# Shaping a minibinder against a CBS domain-containing protein

A binder at this site has to cover nonpolar side chains on the target's helices while accommodating the arginines and other polar groups around them. Burying hydrocarbon is generally favorable, but burying a polar group without a partner carries a cost. The target is a CBS domain-containing protein from Thiotrichales, possibly a single domain of it, and the binder is a 64-residue minibinder. Nothing here has been measured: every structure and every effect on binding is a prediction.

Target sequence: MADVSLSVRHYMSNRLATLYERQDIREAVKVFTERNLFGGAVLDNLGNLVGILSVTDCIDVALRSGYHSGWRGTVGERMSRDVRTVDAEDSILDVAKMFMDDHYRRYPVVDDNRVVGVITRLDVLKALRTIGDSGFPV

Starting binder: DDLSPDDRTDLAILRLLERALEAADRRSSPASVRREFRRFERAARARLRRRRRRSRNSFYSPPQ

Predicted complex (target, then binder):
């Protein structure tokens, strides 16, 4: 019998930067552009998740600041503090329901209160196809 | 790499803005820097307006 995991951990990726509130926005921009990342988890000094900063947040900084001011502000000043996460051991089926009910494109994934990855709608769709092909009950 | 087309477009816009602002910092030509920034600014603002209608969370995907 094939062993098919339902855990988010099996389907998530690690393509989420780790940032800190005190960093300049320019540092975050460099991480995103050099590493081809869409966003980052923002941590406090104890490693707790306190926010999310994305490429679109950085675009907004540039447009509000204009060419004279450039990349002004810190990660903490520009990040979103309203963060919704999933646990690495959550069922992919439950996360699929969350995506159906929400307008989020992705969720940070946590394990023991630490950010370990990110799960996207595409990740969930691929997981559901794998599970459906195996005949695994939903 | 599993970034959506929208994500890839946003990252491309960020790269263009990064380059434009880096050129401004070097002060190669203030007029040319201003022109380059303005060319990308309109497209970026239009894209952001469509996204802002539904969410302030950067992970949010507004409906079509």
């Amino acid at each position: 019998m094939a062993d098919v995991s339902l855990s988010v951990r099996h389907y998530m990726s690690n393509r989420l930067a780790t940032l800190y509130e005190r960093q300049d926005i320019r540092e975050a921009v460099k991480v995103f552009t050099e590493r081809n990342l869409f966003g980052g988890a923002v941590l406090d000094n104890l490693g707790n998740l306190v926010g999310i900063l994305s490429v679109t947040d950085c675009i907004d900084v540039a447009l509000r600041s204009g060419y004279h001011s450039g990349w002004r502000g810190t990660v903490g000043e520009r990040m979103s503090r309203d963060v919704r996460t999933v646990d690495a051991e959550d069922s992919i089926l439950d996360v699929a329901k969350m995506f159906m009910d929400d307008h989020y494109r992705r969720y940070p994934v946590v394990d023991d209160n630490r950010v370990v990855g990110v799960i996207t709608r595409l990740d969930v769709l691929k997981a559901l196809r794998t599970i459906g092909d195996s005949g695994f009950p939903v | 790499d599993d970034l959506s087309p929208d994500d890839r477009t946003d990252l491309a816009i960020l790269r263009l803005l990064e380059r434009a602002l880096e050129a401004a910092d070097r002060r190669s030509s203030p007029a040319s820097v201003r022109r380059e920034f303005r060319r990308f600014e309109r497209a970026a603002r239009a894209r952001l307006r469509r996204r802002r209608r539904r969410s302030r969370n950067s992970f949010y995907s507004p409906p079509q």

The binder presents two helices and a C-terminal tail. Each step mutates the baseline, meaning the best design so far, and is compared with it. Target residues are labeled as such; all others belong to the binder.

## Step 1: Leu14Tyr/Arg15Tyr

In helix 1, Leu14 sits among target Val29, Phe32, Thr33, Val55, Cys58, Ile59 and Trp71, while Arg15 hydrogen-bonds to target Asn36 and the Thr33 backbone. The pair is predicted to weaken binding severely. The variant cannot be placed reliably, so its contacts are unknown. Crowding at 14 and lost hydrogen bonds at 15 are both plausible.

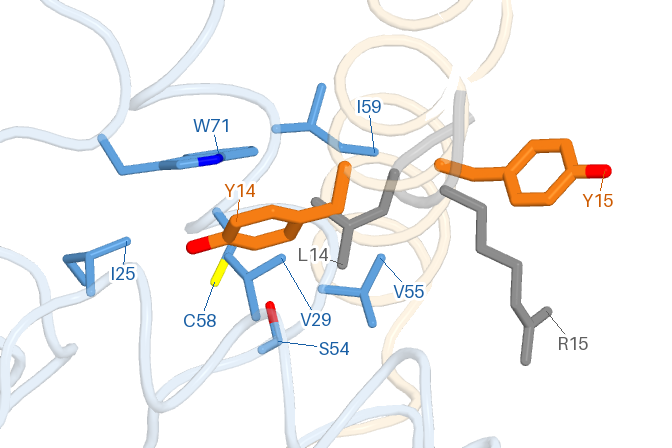
Leu14Tyr/Arg15Tyr near target Val29, Val55 and Ile59, with old side chains gray, new ones orange and target residues blue. These views use one predicted model apiece and draw its polar contacts as dashes; the text goes by what most predictions agree on, which may be fewer bonds.

## Step 2: Arg34His/Phe37Arg

Both helix 2 residues lean on target Tyr67, and Phe37 also covers target Gly66. The predicted effect is negative. No dependable binding geometry emerges, though trading an aromatic ring for a charge may suit this surface poorly.

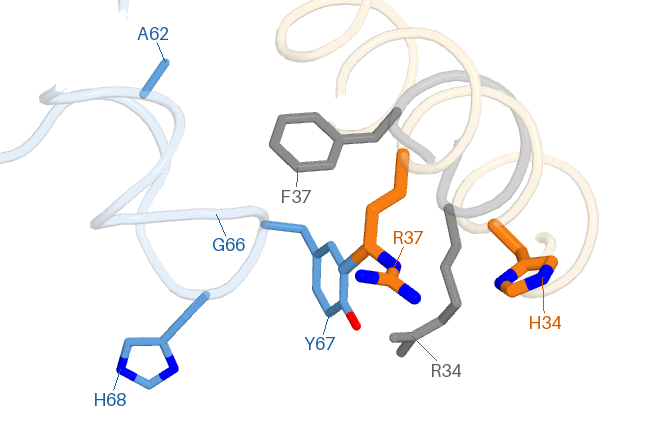
Arg34His/Phe37Arg beside target Gly66 and Tyr67.

## Step 3: Asp10Tyr/Ser61Leu

Asp10, in helix 1, touches target Thr56. Ser61, in the tail, meets target Arg105 and forms a backbone hydrogen bond with target His103. These mutations are predicted to impair binding. Placement is again uncertain, so contacts cannot explain the result, although both replace small polar groups with bulkier, greasier ones.

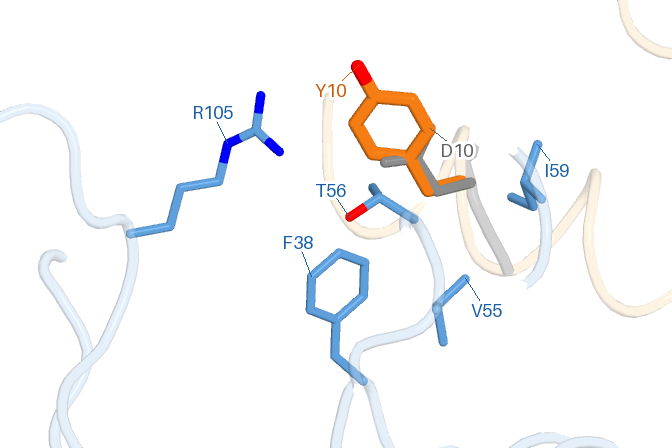
Asp10Tyr near target Thr56 and Arg105.

## Step 4: Phe37Tyr/Ser61Asp

Phe37 lies against target Gly66 and Tyr67, and Ser61 against target His103 and Arg105. Together the mutations are predicted to strengthen binding, and both enter the baseline. Tyr37 stays on target Tyr67, which gains a hydrogen bond from Ser29. Asp61 remains by target Arg105, though the tail loses backbone hydrogen bonds. Retaining a ring while placing an acid near arginine may help, but neither mutation is tested alone.

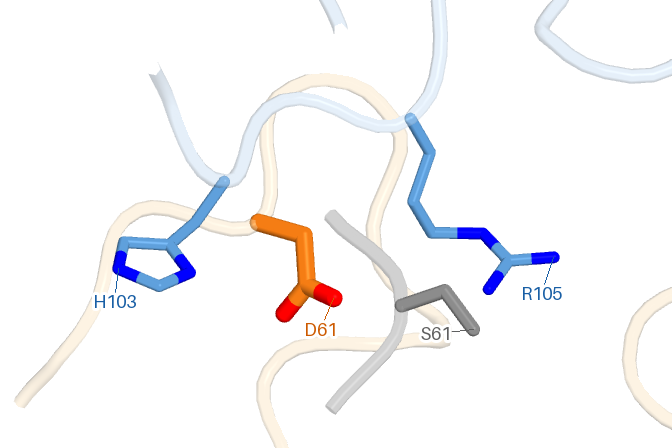
Ser61Asp beside target His103 and Arg105.

## Step 5: Ala44Leu/Arg45Trp

Ala44 and Arg45, in helix 2, both touch target Leu63, and Arg45 hydrogen-bonds to its backbone. The predicted effect is strongly negative. Leu44 finds no lasting contact, while Trp45 touches that leucine without the hydrogen bond. The added bulk may keep the helix from seating well.

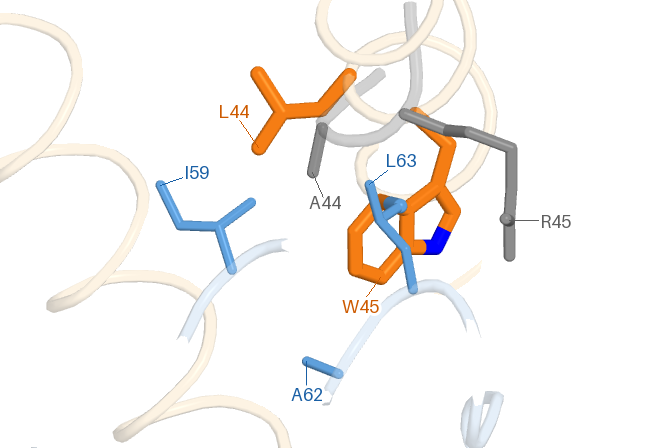
Ala44Leu/Arg45Trp near target Ile59, Ala62 and Leu63.

## Step 6: Arg26Gln

The binder's Arg26, in helix 1, rests on target Tyr67 and hydrogen-bonds to its backbone. This single mutation is predicted to weaken binding. Gln26 makes no persistent contact, suggesting that arginine's longer reach matters in this baseline.

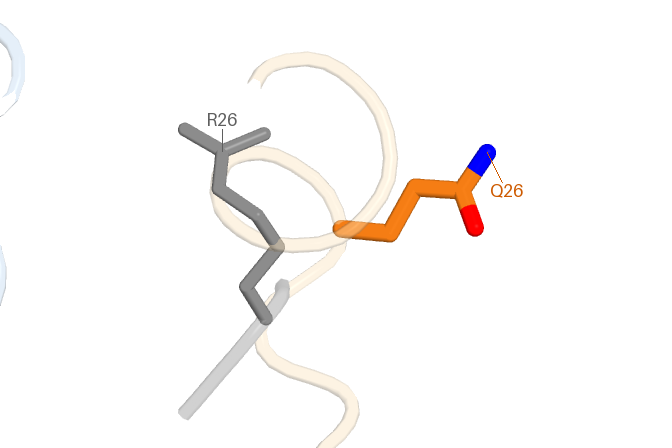
Arg26Gln, with no target residue close enough to draw.

## Step 7: Glu41Asp/Pro62Leu

Glu41, in helix 2, contacts target Leu63, whereas Pro62 in the tail has no regular partner. The combination is predicted to impair binding. Asp41 only grazes the leucine, while Leu62 gains a backbone hydrogen bond to target His103 and touches target Arg105 and Arg121. Extra tail contacts may not compensate for shortening residue 41.

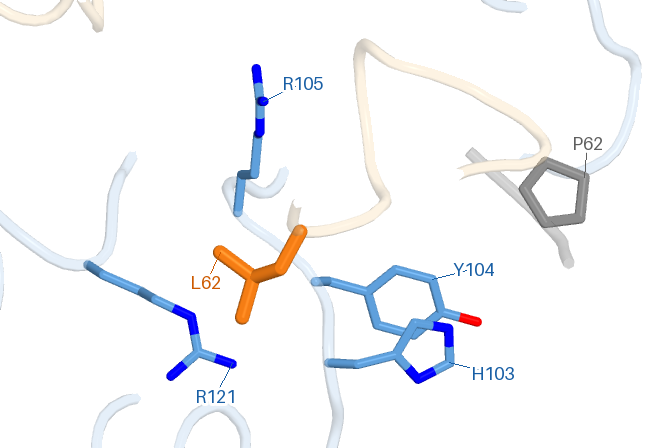
Pro62Leu among target His103, Arg105 and Arg121.

## Step 8: Leu14Gln

Leu14 occupies the largely nonpolar patch around target Val29, Phe32, Val55 and Ile59. Predicted binding is essentially unchanged, and the baseline keeps leucine. The binder shifts, leaving Gln14 touching only target Val29 and Val55, while Asp2 and Asp10 gain salt bridges to target Lys126 and Arg105, respectively. These may offset the lost packing.

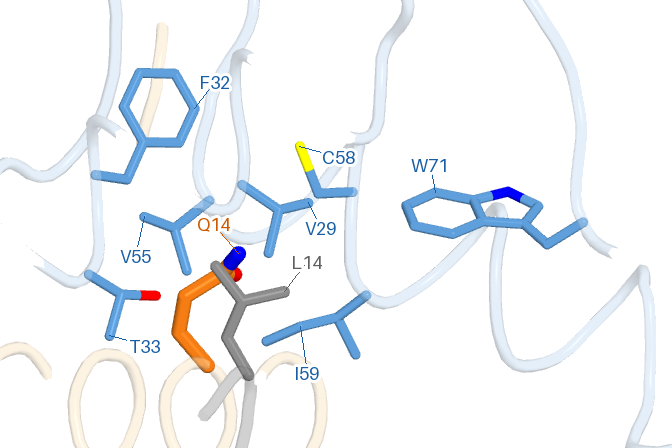
Leu14Gln near target Val29, Phe32, Val55 and Ile59.

## Step 9: Leu11Met

Leu11, in helix 1, contacts target Phe32, Asn36, Leu37 and Val55. The predicted effect is positive, and Met11 is carried forward. It keeps target Phe32 and Asn36, exchanging the other partners for target Thr33 and Phe38. A flexible, unbranched side chain probably fits better against these two phenylalanines.

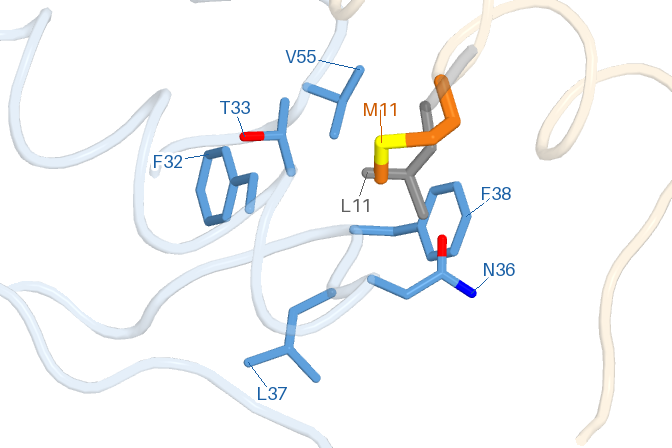
Leu11Met near target Phe32, Thr33, Asn36 and Phe38.

## Step 10: Glu18Leu/Arg34Leu

Glu18, in helix 1, touches target Val29 and hydrogen-bonds to target Thr33; Arg34 lies on target Tyr67. The pair is predicted to weaken binding sharply. Leu34 keeps its tyrosine contact, but Leu18 retains only the valine. Losing the hydrogen bond is a likely cause, since leucine cannot accept one.

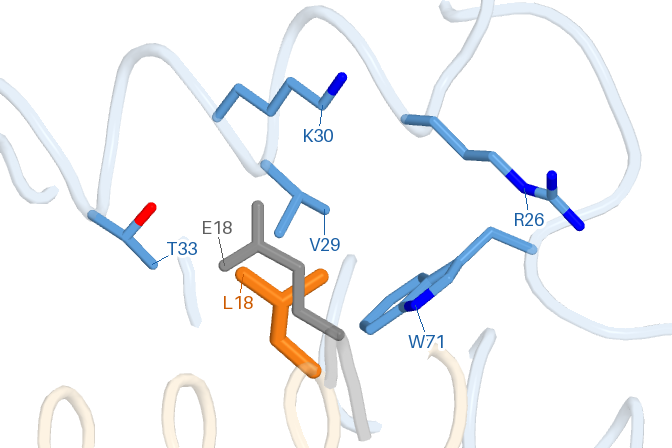
Glu18Leu near target Val29 and Thr33.

## Step 11: Tyr60Ile/Pro63Asp

In the tail, Tyr60 touches target Tyr104 and Pro108 and hydrogen-bonds to the target Arg84 backbone. Pro63 meets target Arg121. Here the predicted effect is negative. Ile60 merely brushes the target and Asp63 has no stable partner, so the tail may be more loosely held.

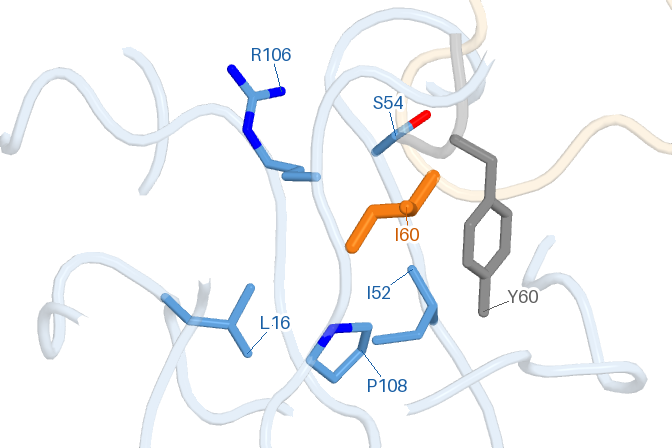
Tyr60Ile near target Ile52, Ser54 and Pro108.

## Step 12: Arg8Ala/Leu21Ile

Both positions are in helix 1: Arg8 has no consistent target contact, while Leu21 touches target Ala62, Tyr67, Gly70 and Trp71. These mutations are predicted to improve binding, and the baseline takes both. Ala8 remains free of the target as the binder repositions. Ile21 meets target Arg26 and Trp71, and Ala20 also reaches that tryptophan, while Leu14 loses some packing. Asp10 and Asp25 form salt bridges with target Arg105 and Arg26, respectively. The new seating may explain the gain, but neither mutation can claim it alone.

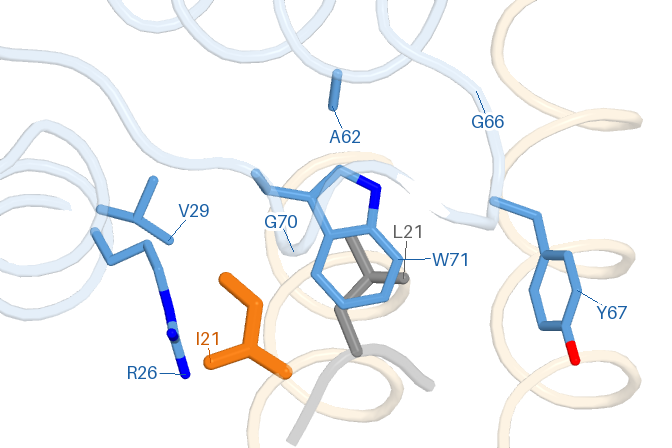
Leu21Ile near target Arg26, Tyr67 and Trp71.

## Step 13: Pro30Asp/Ser58Pro

The backbone of Pro30, in helix 2, hydrogen-bonds to target Tyr67, and Ser58 in the tail skims target Thr56. A large negative effect is predicted. Asp30 scarcely reaches the tyrosine, Pro58 has no lasting contact, and Ala20 and Tyr37 leave target Trp71. Removing one proline and adding another may disturb the backbone shape supporting these contacts.

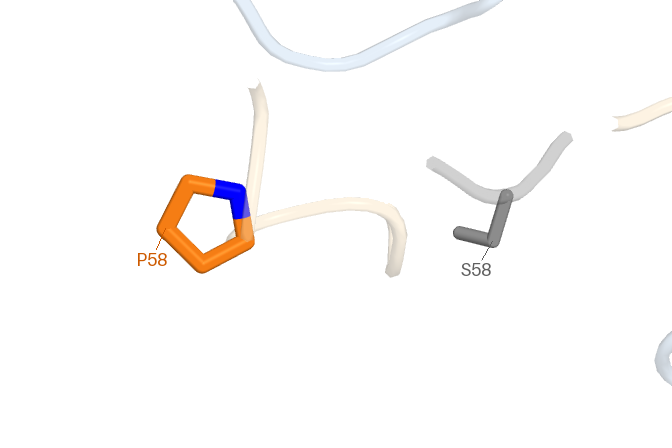
Ser58Pro, with no target residue near enough to show.

## Step 14: Arg34Leu/Tyr60Lys

Arg34 rests on target Tyr67, while Tyr60 now only brushes target Tyr104. The predicted effect is neutral, and neither mutation is kept. Leu34 preserves the tyrosine contact, and Lys60 has little contact to lose. This tolerance of Leu34 points toward Glu18Leu as the problem in step 10, although the baselines differ.

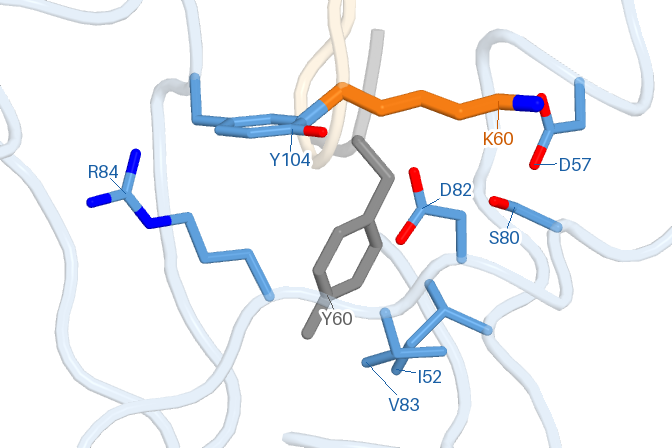
Tyr60Lys near target Arg84 and Tyr104.

## Step 15: Arg15Gly/Arg34His

Arg15 hydrogen-bonds to target Asn36 and the Thr33 backbone, and Arg34 contacts target Tyr67. The changes are predicted to impair binding. Gly15 loses those hydrogen bonds, His34 leaves the tyrosine, and Met11 slips off target Phe32 and Thr33. Either substitution could be responsible; glycine also tends to destabilize helices.

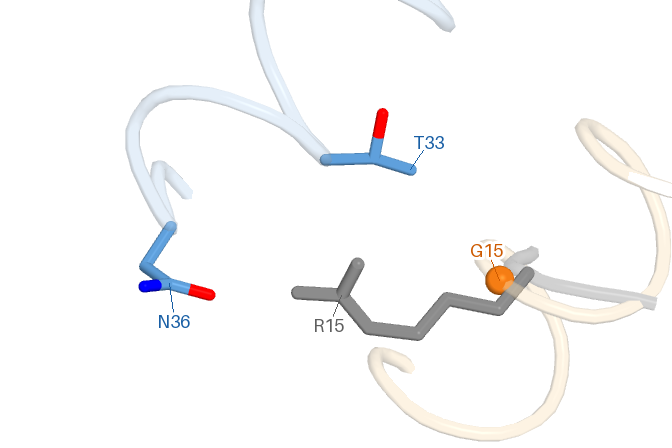
Arg15Gly beside target Thr33 and Asn36.

## Step 16: Leu17Val/Glu41Lys

Leu17, in helix 1, touches target Ala62, and Glu41 touches target Leu63. The pair is predicted to weaken binding markedly. Val17 keeps its partner and adds target Trp71, but Lys41 hardly meets the leucine, and Arg45 loses it. Lys41 may repel Arg45 one turn away, and valine favors helices less than leucine does.

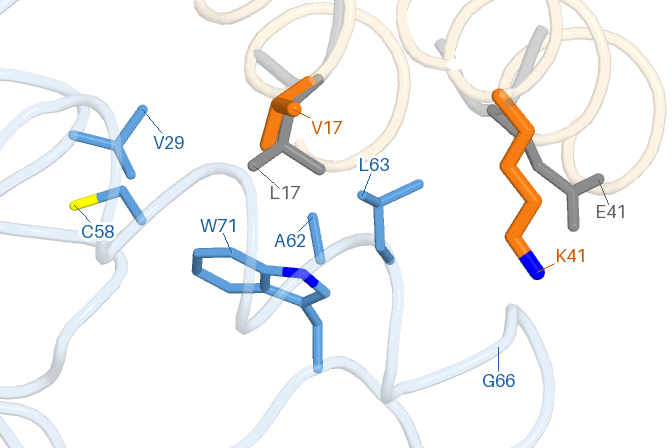
Leu17Val/Glu41Lys near target Ala62, Leu63 and Trp71.

## Step 17: Leu3Val/Asp7Glu

Leu3, in the N-terminal loop, and Asp7, in helix 1, both touch target Phe38. Asp7 also forms salt bridges with target Arg105 and Arg106. The predicted effect is strongly negative. Both replacements keep these interactions, but the binder shifts, losing Asp10's salt bridge and the contacts of Ala20 with target Trp71 and Ile21 with target Arg26. Even conservative changes in length may unseat the helix.

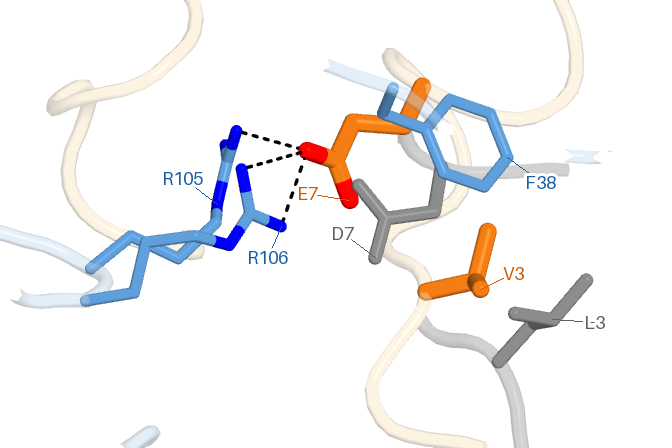
Leu3Val/Asp7Glu beside target Phe38, Arg105 and Arg106.

## Step 18: Asp6Lys/Phe59Ala

Asp6, in helix 1, touches target Arg105. Phe59, in the tail, nestles among target Leu16, Gly39, Ile52, Ser54, Arg106 and Pro108. Little change in binding is predicted, so the baseline stands. Lys6 still touches the arginine, while Ala59 loses the ring's contacts. Leu17 gains target Trp71 and Arg47 hydrogen-bonds to target Thr56, which may compensate; alternatively, the ring may contribute less than its packing suggests.

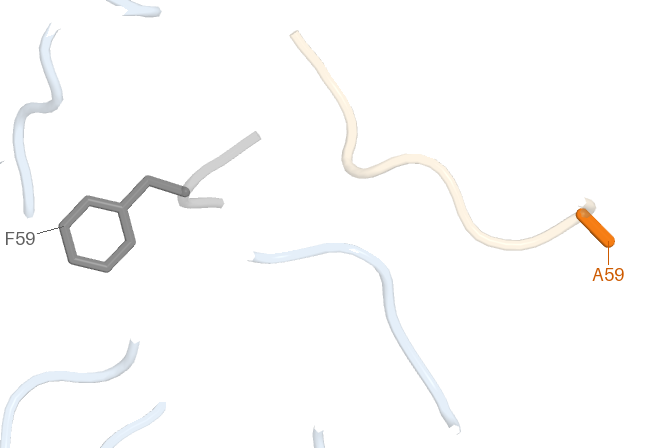
Phe59Ala, with no target residue within drawing range.

## The resulting design

The best design comes from step 12 and carries Arg8Ala/Leu11Met/Leu21Ile/Phe37Tyr/Ser61Asp. It is predicted to bind far more strongly than the starting design, with a confidently modelled interface.

Final binder: DDLSPDDATDMAILRLLERAIEAADRRSSPASVRREYRRFERAARARLRRRRRRSRNSFYDPPQ

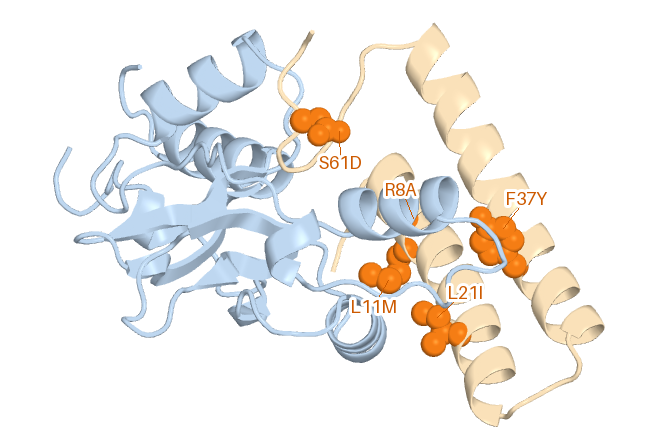
The final complex, with the target pale blue, the binder pale orange and side chains that differ from the start as orange spheres.

## What this target wants

The predictions favor a helix 1 that combines fitted nonpolar side chains with polar anchors. Met11, the only improvement isolated by a single mutation, lies against target Phe32 and Phe38. Leu14 covers target Val29 and Val55, though glutamine is tolerated, and Ala20 and Ile21 meet target Trp71. Around them, the favored arrangement has Arg15 and Glu18 hydrogen-bonding at target Thr33, Asp7 and Asp10 facing target Arg105, and Asp25 facing target Arg26.

On helix 2, the predictions favor Pro30 and an aromatic residue at 37 beside target Tyr67, with arginine or leucine at 34. Phe40, Glu41, a small residue at 44 and Arg45 surround target Leu63. Arginine is also preferred to glutamine at binder position 26, at least in the earlier geometry. Tail contacts are a less dependable guide to predicted binding.

The predictions argue against added bulk at 14/15 or 44/45, removing the hydrogen bonds at 15 and 18, shortening or reversing the charge of Glu41, and altering the fit at 3/7 or the backbone at 30/58. These warnings come from paired mutations, so the role of each individual residue remains an inference.